# Side-chain substitutions in a minibinder against a YdhG-like protein

The starting design was a helical minibinder of 79 residues, modelled against a YdhG-like domain-containing protein from Bacteroidota.

Target sequence: MKKPADTNIYIASFPDDIRIMLEELRHTIIQAAPHATEIISYGMPAYKQHGVLVYFAAQSKHIGFYPGAKAIEVFANELTPYDTSKGTIRFCIDAPLPLELVTRITQFRVKDDQALFELKKAKKSKK

Starting binder sequence: MSKKEMFYRILKKSYEESPDFVKAVLKYFKVPYNESIKLSSVVETLNDKKMKELAKPFLDATTDEKLKKEIEKFLKEVN

This is the structural model for those sequences.
Amino acid sequence: MKKPADTNIYIASFPDDIRIMLEELRHTIIQAAPHATEIISYGMPAYKQHGVLVYFAAQSKHIGFYPGAKAIEVFANELTPYDTSKGTIRFCIDAPLPLELVTRITQFRVKDDQALFELKKAKKSKK
Amino acid sequence: MSKKEMFYRILKKSYEESPDFVKAVLKYFKVPYNESIKLSSVVETLNDKKMKELAKPFLDATTDEKLKKEIEKFLKEVN
Repeated sequence: MKKPADTNIYIASFPDDIRIMLEELRHTIIQAAPHATEIISYGMPAYKQHGVLVYFAAQSKHIGFYPGAKAIEVFANELTPYDTSKGTIRFCIDAPLPLELVTRITQFRVKDDQALFELKKAKKSKK
Repeated sequence: MSKKEMFYRILKKSYEESPDFVKAVLKYFKVPYNESIKLSSVVETLNDKKMKELAKPFLDATTDEKLKKEIEKFLKEVN
């Protein structure tokens, strides 16, 4: 299977209603993480600063959002309406995306990614 | 512990963390899987090259430090 060259090509492979939702999610993530690089990683759109902040992927009946277990733990009280696992949030294609929540989760990931980078940098300097 | 046993533990833990992410990775690497198939059966179909290819995305995605160390150890031993 050939990897999509970019997120535009990835999104274009889906029906119109799904494409609209994916573009909403994409735009929201980009606004929340304006310094992240948009890449395709393992066939999925991903947003990277020092490490990968979030991935997303369309499935047949939901859009998967993968912000990592720490983010899901932090936002657990707000995620009760959604089907989640330790590292995944599922958004039904039949309901509007919670874009304000996606913004806050992504902003958390930006902050956490930077904090981990600074911690690793400080450990190397003390060596 | 054998390489397949180590990878099975990694695959099982990664799946428990993010089933949809793992399914997306398996599909990307053309490894057949659906929920009627046991993960242990999936592992039995894999050679060292494929286990190595699958372990890298699981390492990239997890924030569980214990799992990260398990994957790093596995990748060192398969290499």

The binder's second helix laid Phe21, Ala24, Tyr28 and Phe29 across a largely nonpolar target surface that included Tyr42, Met44, Tyr55 and Tyr66. Its fourth helix reached the same Tyr42, while its residues Glu17, Ser18 and Asp64 met the target loop running from Ser85 to Thr88.

All structures and changes in binding described here were computed, and none has been tested by experiment. Each design carried one substitution in the binder and was compared with the working design, the best obtained up to that point.

## 1. Asp20Asn

Asp20, in the binder's second helix, formed a salt bridge with target Arg90, hydrogen-bonded to His62 and rested against Tyr66. With asparagine in its place, computed binding went down, and no reliable binding arrangement emerged. Asparagine has nearly the same shape but no charge, which suggests that the pairing with Arg90 mattered.

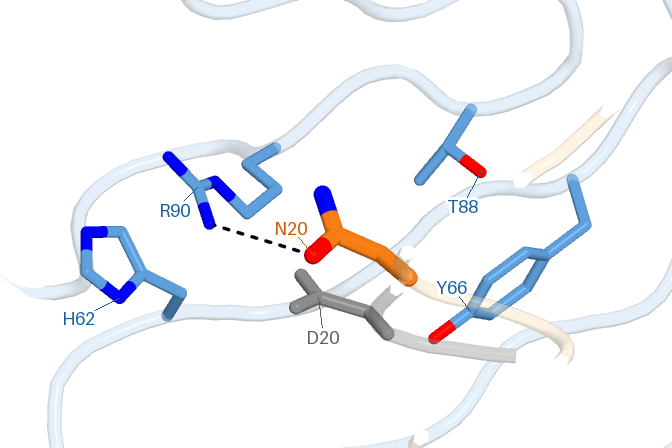
Asp20Asn beside target His62, Tyr66, Thr88 and Arg90, with the old side chain in gray, the new one in orange and target residues in blue. In every panel, a dashed line is a polar contact in that particular model; the text follows the consensus of the predictions, so the two can differ.

## 2. Asp64Lys

The binder's loop residue Asp64 made a salt bridge with target Lys86. The lysine design was predicted to bind worse and could not be placed on the target with confidence. Reversing the charge probably turned an attraction into a repulsion.

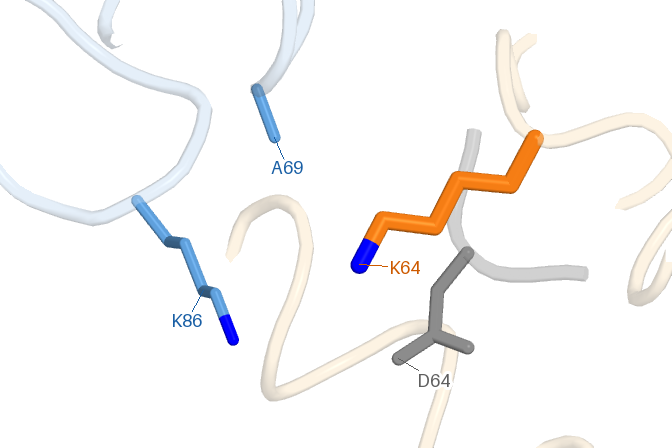
Asp64Lys with target Ala69 and Lys86.

## 3. Pro57Met

Pro57, in the binder's fourth helix, lay against target Tyr42. Methionine lowered computed binding and left the geometry of the complex uncertain. Its long side chain may have needed more room than the space beside the tyrosine offered.

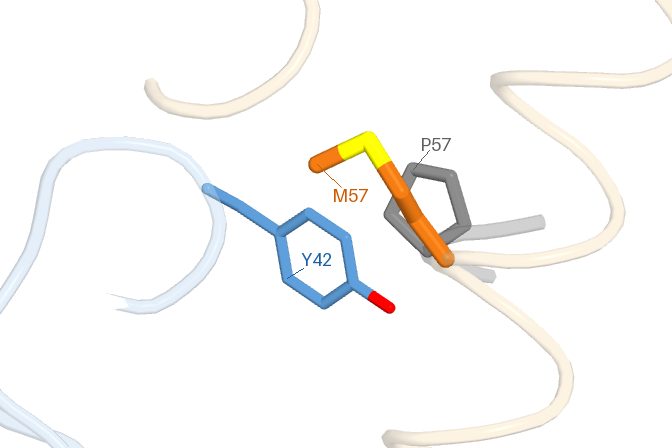
Pro57Met next to target Tyr42.

## 4. Asp60Tyr

Further along that helix, binder Asp60 hydrogen-bonded to target Tyr42. Tyrosine at this position was predicted to bind worse, again without a dependable model of the complex. Losing the carboxylate, a good acceptor for a phenolic hydroxyl, could explain this, as could the bulk of the new ring.

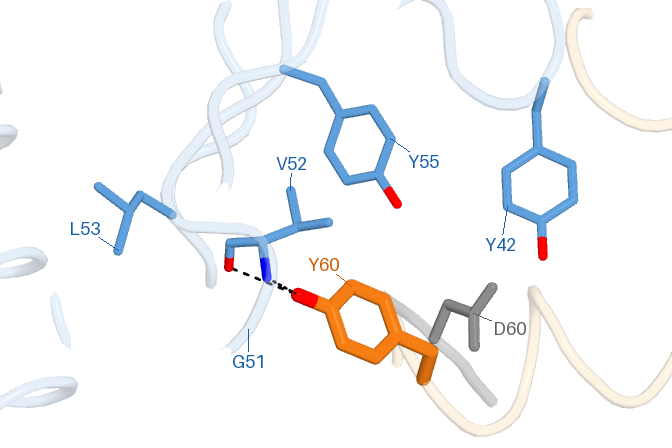
Asp60Tyr with target Tyr42, Gly51, Val52, Leu53 and Tyr55.

## 5. Pro57Ser

Serine replaced the binder proline that touched target Tyr42. Computed binding stayed about the same, and the starting sequence remained the working design. Ser57 kept the contact and added a hydrogen bond from its backbone to Tyr42. Elsewhere, binder Asp20 gained contact with target Thr88, but binder Ala24 left target Met44 and binder Lys68 approached the similarly charged target Lys120. A small residue seemed to fit, with gains and losses perhaps cancelling.

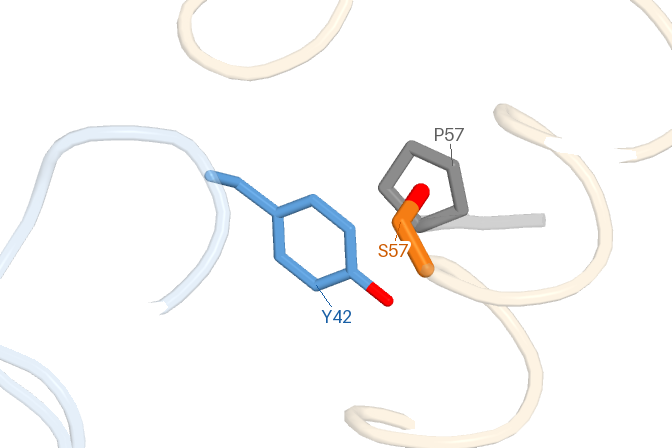
Pro57Ser beside target Tyr42.

## 6. Ala61Ser

Ala61, also in the binder's fourth helix, only grazed target Tyr55. Serine left predicted binding essentially unchanged and was not retained. It sat more closely against Tyr55, but binder Asp20 lost its contacts with target His62 and Tyr66, binder Ala24 parted from target Met44, and binder Lys69 came near target Lys123. Any local benefit was apparently offset.

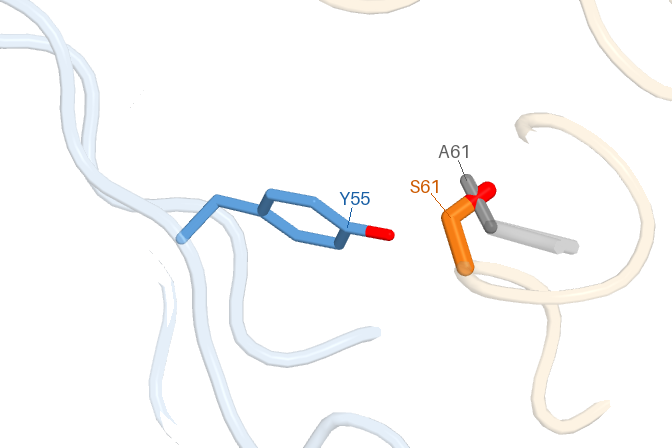
Ala61Ser beside target Tyr55.

## 7. Phe29Leu

Phe29, in the binder's second helix, leaned on target Tyr42. The leucine design was predicted to bind about as well as the working design, which stayed in place. Leu29 made no consistent contact with the target, so the original contact between the rings probably contributed little.

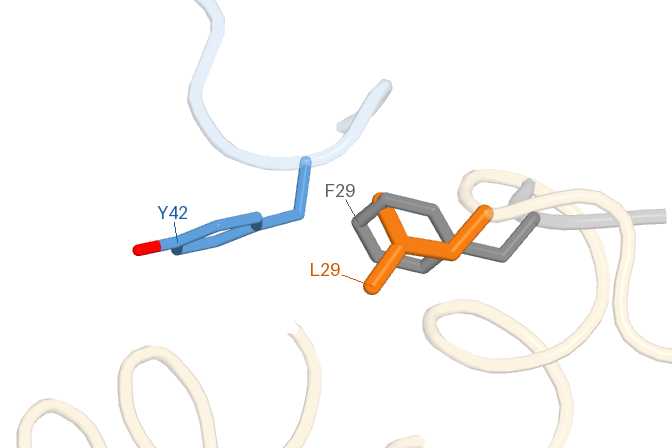
Phe29Leu near target Tyr42.

## 8. Thr63Asp

Thr63, in a binder loop, made only glancing contact with target Gly68, Ala69 and Lys70. With aspartate, computed binding went up sharply, and this became the working design.

Asp63 settled against these residues and hydrogen-bonded to the backbone of Ala69 and Lys70, which lie at the start of a target helix. The first turn of a helix exposes backbone NH groups and carries a partial positive charge. The carboxylate probably capped this turn, satisfying those groups better than threonine could.

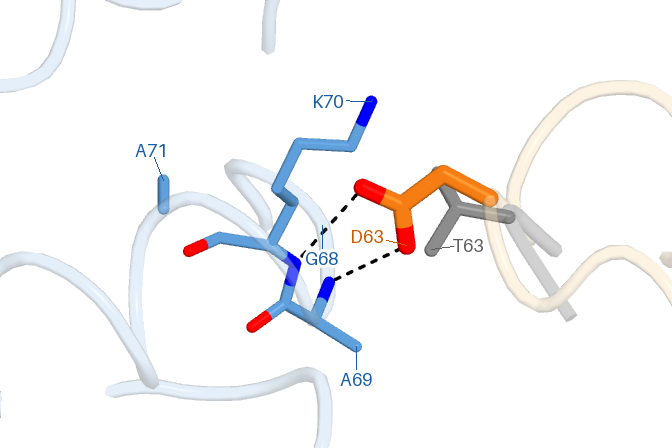
Thr63Asp with target Gly68, Ala69, Lys70 and Ala71.

## 9. Ser18Asp

Ser18, in the loop after the binder's first helix, hydrogen-bonded to target Thr88. Aspartate sent computed binding steeply down, and no trustworthy placement of the binder was found. The site may have been too confined for a larger, charged group, which also could not donate a hydrogen bond as a hydroxyl does.

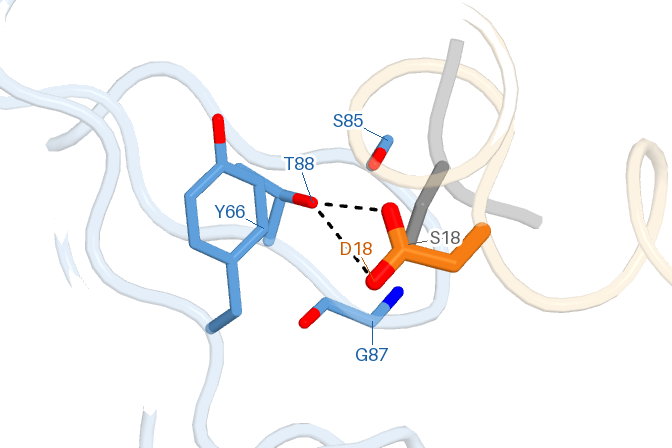
Ser18Asp with target Tyr66, Ser85, Gly87 and Thr88.

## 10. Phe21His

Phe21, in the binder's second helix, nestled among target Met44, Tyr55 and Tyr66. The histidine design was predicted to bind far worse. His21 still touched Met44 and Tyr55 but no longer Tyr66, and binder Asp60 lost its hydrogen bond to target Tyr42. The smaller, more polar ring probably filled this hydrophobic patch poorly and was costlier to remove from water.

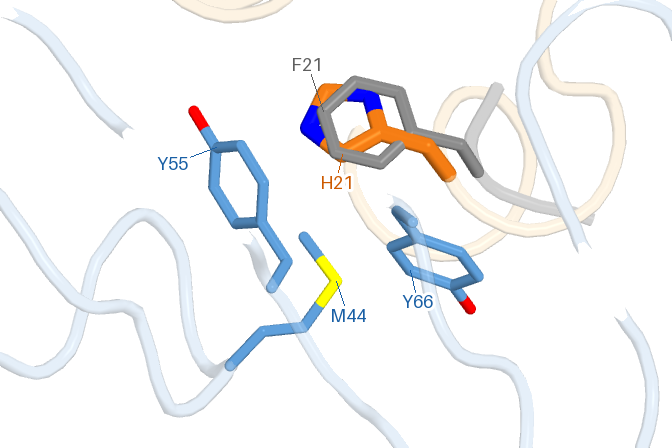
Phe21His among target Met44, Tyr55 and Tyr66.

## 11. Pro57Asn

Binder Pro57, lying against target Tyr42, was exchanged for asparagine. Computed binding fell. Asn57 still touched the tyrosine, but binder Asp60 no longer hydrogen-bonded to it, and binder Asp20 and Ala24 lost contact with target Tyr66 and Met44, respectively. As with methionine, a longer side chain may have disturbed how the binder was seated.

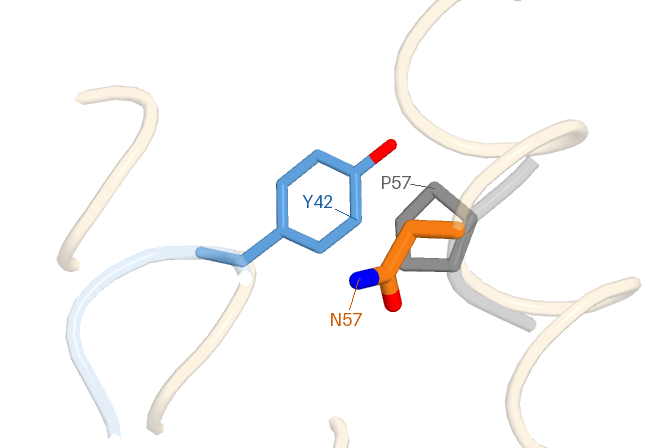
Pro57Asn beside target Tyr42.

## 12. Asp63Phe

Phenylalanine replaced binder Asp63, which hydrogen-bonded to the backbone of target Ala69 and Lys70. A large drop in computed binding followed. Phe63 lay instead against target Pro67, Gly68 and Arg109, and binder Phe21 lost contact with target Tyr66. The ring could not accept the backbone hydrogen bonds, and its new packing apparently did not compensate.

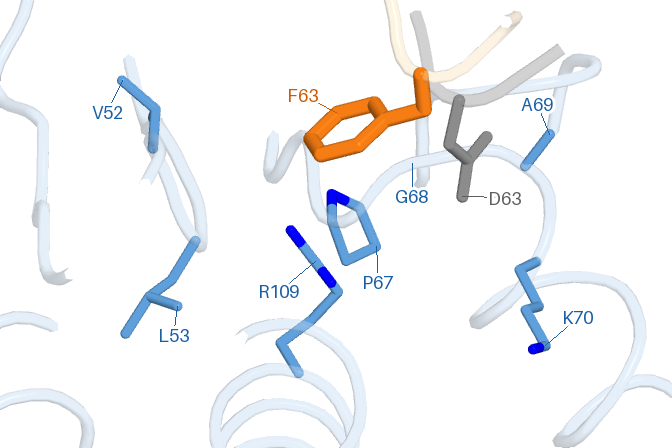
Asp63Phe with target Val52, Leu53, Pro67, Gly68, Ala69, Lys70 and Arg109.

## 13. Asp63Met

The same binder aspartate, seated at the start of the target helix, was changed to methionine. This design was predicted to bind much worse. Met63 also turned toward target Pro67, Gly68 and Arg109, while binder Pro19 picked up contact with target Ser85. That a flexible chain failed too pointed to the missing cap as the likely cause, more than the rigidity of a ring.

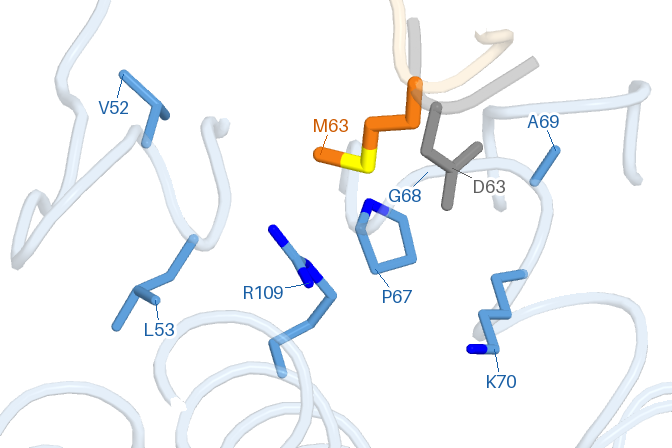
Asp63Met with target Val52, Leu53, Pro67, Gly68, Ala69, Lys70 and Arg109.

## 14. Asp63Tyr

Tyrosine took the place of binder Asp63 and its bonds to the backbone of target Ala69 and Lys70. Computed binding went down markedly. Tyr63 touched target Gly68 and Arg109 and hydrogen-bonded to Arg109 and the backbone of Val52; binder Pro19 again met target Ser85. Hydrogen bonds to other partners seemed no substitute for those at the start of the helix.

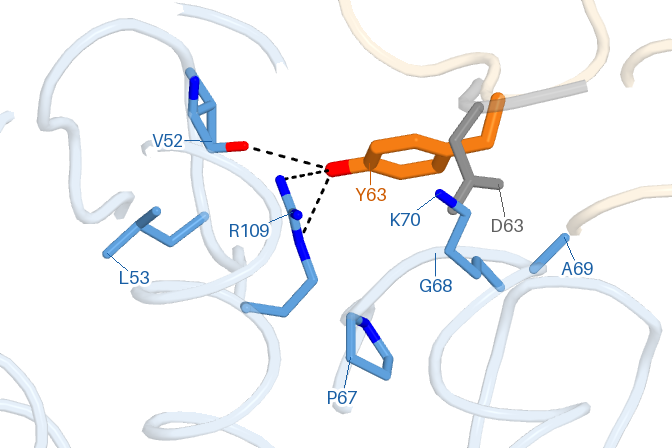
Asp63Tyr with target Val52, Leu53, Pro67, Gly68, Ala69, Lys70 and Arg109.

## 15. Pro57Ala

Alanine replaced binder Pro57 at its contact with target Tyr42. The design was predicted to bind better and became the working design, now carrying Thr63Asp + Pro57Ala. Ala57 preserved the contact, and binder Val25 also reached Tyr42.

Size offered a plausible reading of this position, since methionine and asparagine had lowered computed binding while serine had been tolerated. Alanine's advantage over serine and proline may have come from combining a compact nonpolar group with a strong preference for helices, although serine had been tested before Asp63 was present.

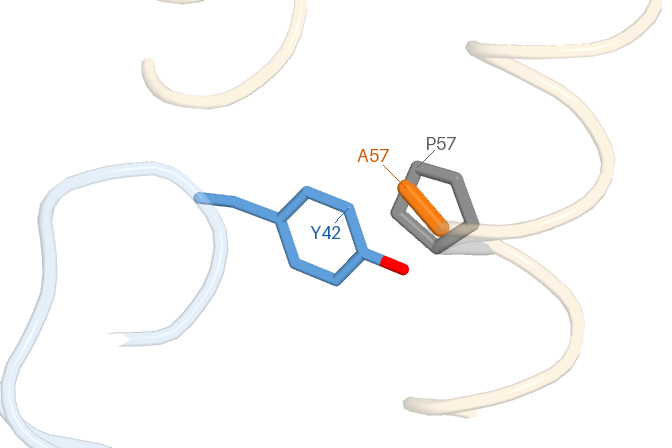
Pro57Ala beside target Tyr42.

## 16. Glu17Asp

Glu17, in the binder's first helix, lay against target Lys86 and used its backbone to hydrogen-bond with Ser85, Lys86 and Gly87. Shortening it to aspartate reduced computed binding. Asp17 kept all these contacts, so they did not explain the decline. Elsewhere, binder Val25 left target Tyr42 and binder Lys13 drew near target Lys86, although a like-charge approach between binder Asp63 and target Asp112 was relieved. The shorter acid may have screened the lysines less well.

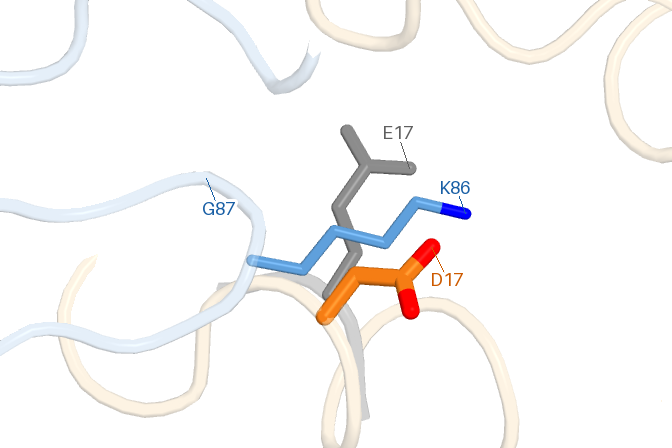
Glu17Asp with target Lys86 and Gly87.

## 17. Ala24Asn

Ala24, in the binder's second helix, rested on target Met44. With asparagine, computed binding went up, and the substitution was carried forward. Asn24 kept that contact and added hydrogen bonds to target Gln59 and Tyr66. Its amide, both a donor and an acceptor, probably satisfied polar groups at the rim of the hydrophobic patch that a methyl group could not engage.

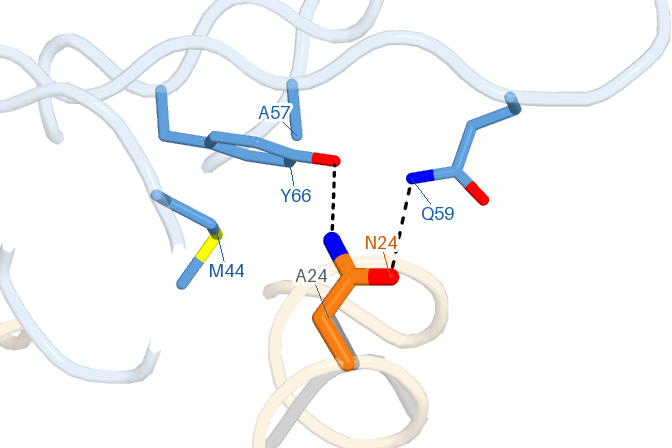
Ala24Asn with target Met44, Ala57, Gln59 and Tyr66.

## The final design

The best design overall carried Ala24Asn + Pro57Ala + Thr63Asp. It was predicted to bind far better than the starting design, and its interface was modelled with confidence.

Final binder sequence: MSKKEMFYRILKKSYEESPDFVKNVLKYFKVPYNESIKLSSVVETLNDKKMKELAKAFLDATDDEKLKKEIEKFLKEVN

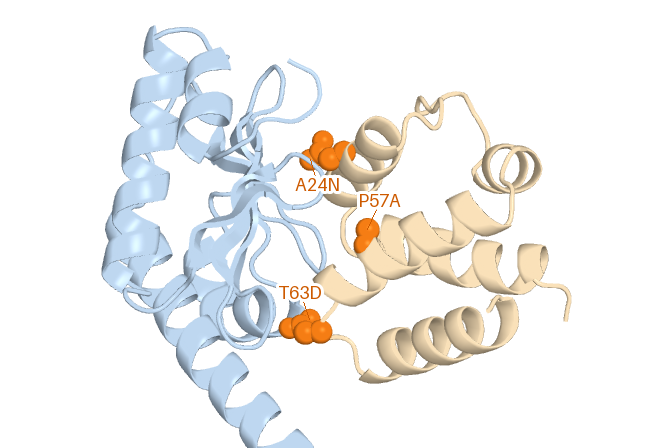
The final complex, with the target in pale blue, the binder in pale orange and the side chains that differ from the start as orange spheres.

## What the target wants from a binder

The predictions favored a hydrophobic centre surrounded by precisely placed polar groups. At the centre, binder position 21 called for a nonpolar ring such as phenylalanine against target Met44, Tyr55 and Tyr66, with asparagine at position 24 bonding to Gln59 and Tyr66 at the rim. The largest computed gain came from aspartate at binder position 63, facing the backbone of target Ala69 and Lys70.

The models also favored keeping the binder's aspartates at 20, 60 and 64, paired with target Arg90, Tyr42 and Lys86, respectively. Along the target loop from Ser85 to Thr88, they preferred glutamate at binder position 17 and serine at 18. Binder position 57 was best served by a small nonpolar residue against target Tyr42, whereas positions 29 and 61 tolerated the conservative changes tried.

The predictions argued against bulky residues at binder positions 60 and 63, longer side chains at 57, a polar ring at 21, aspartate at 17 or 18, and removing or reversing the charges that faced target Arg90 and Lys86.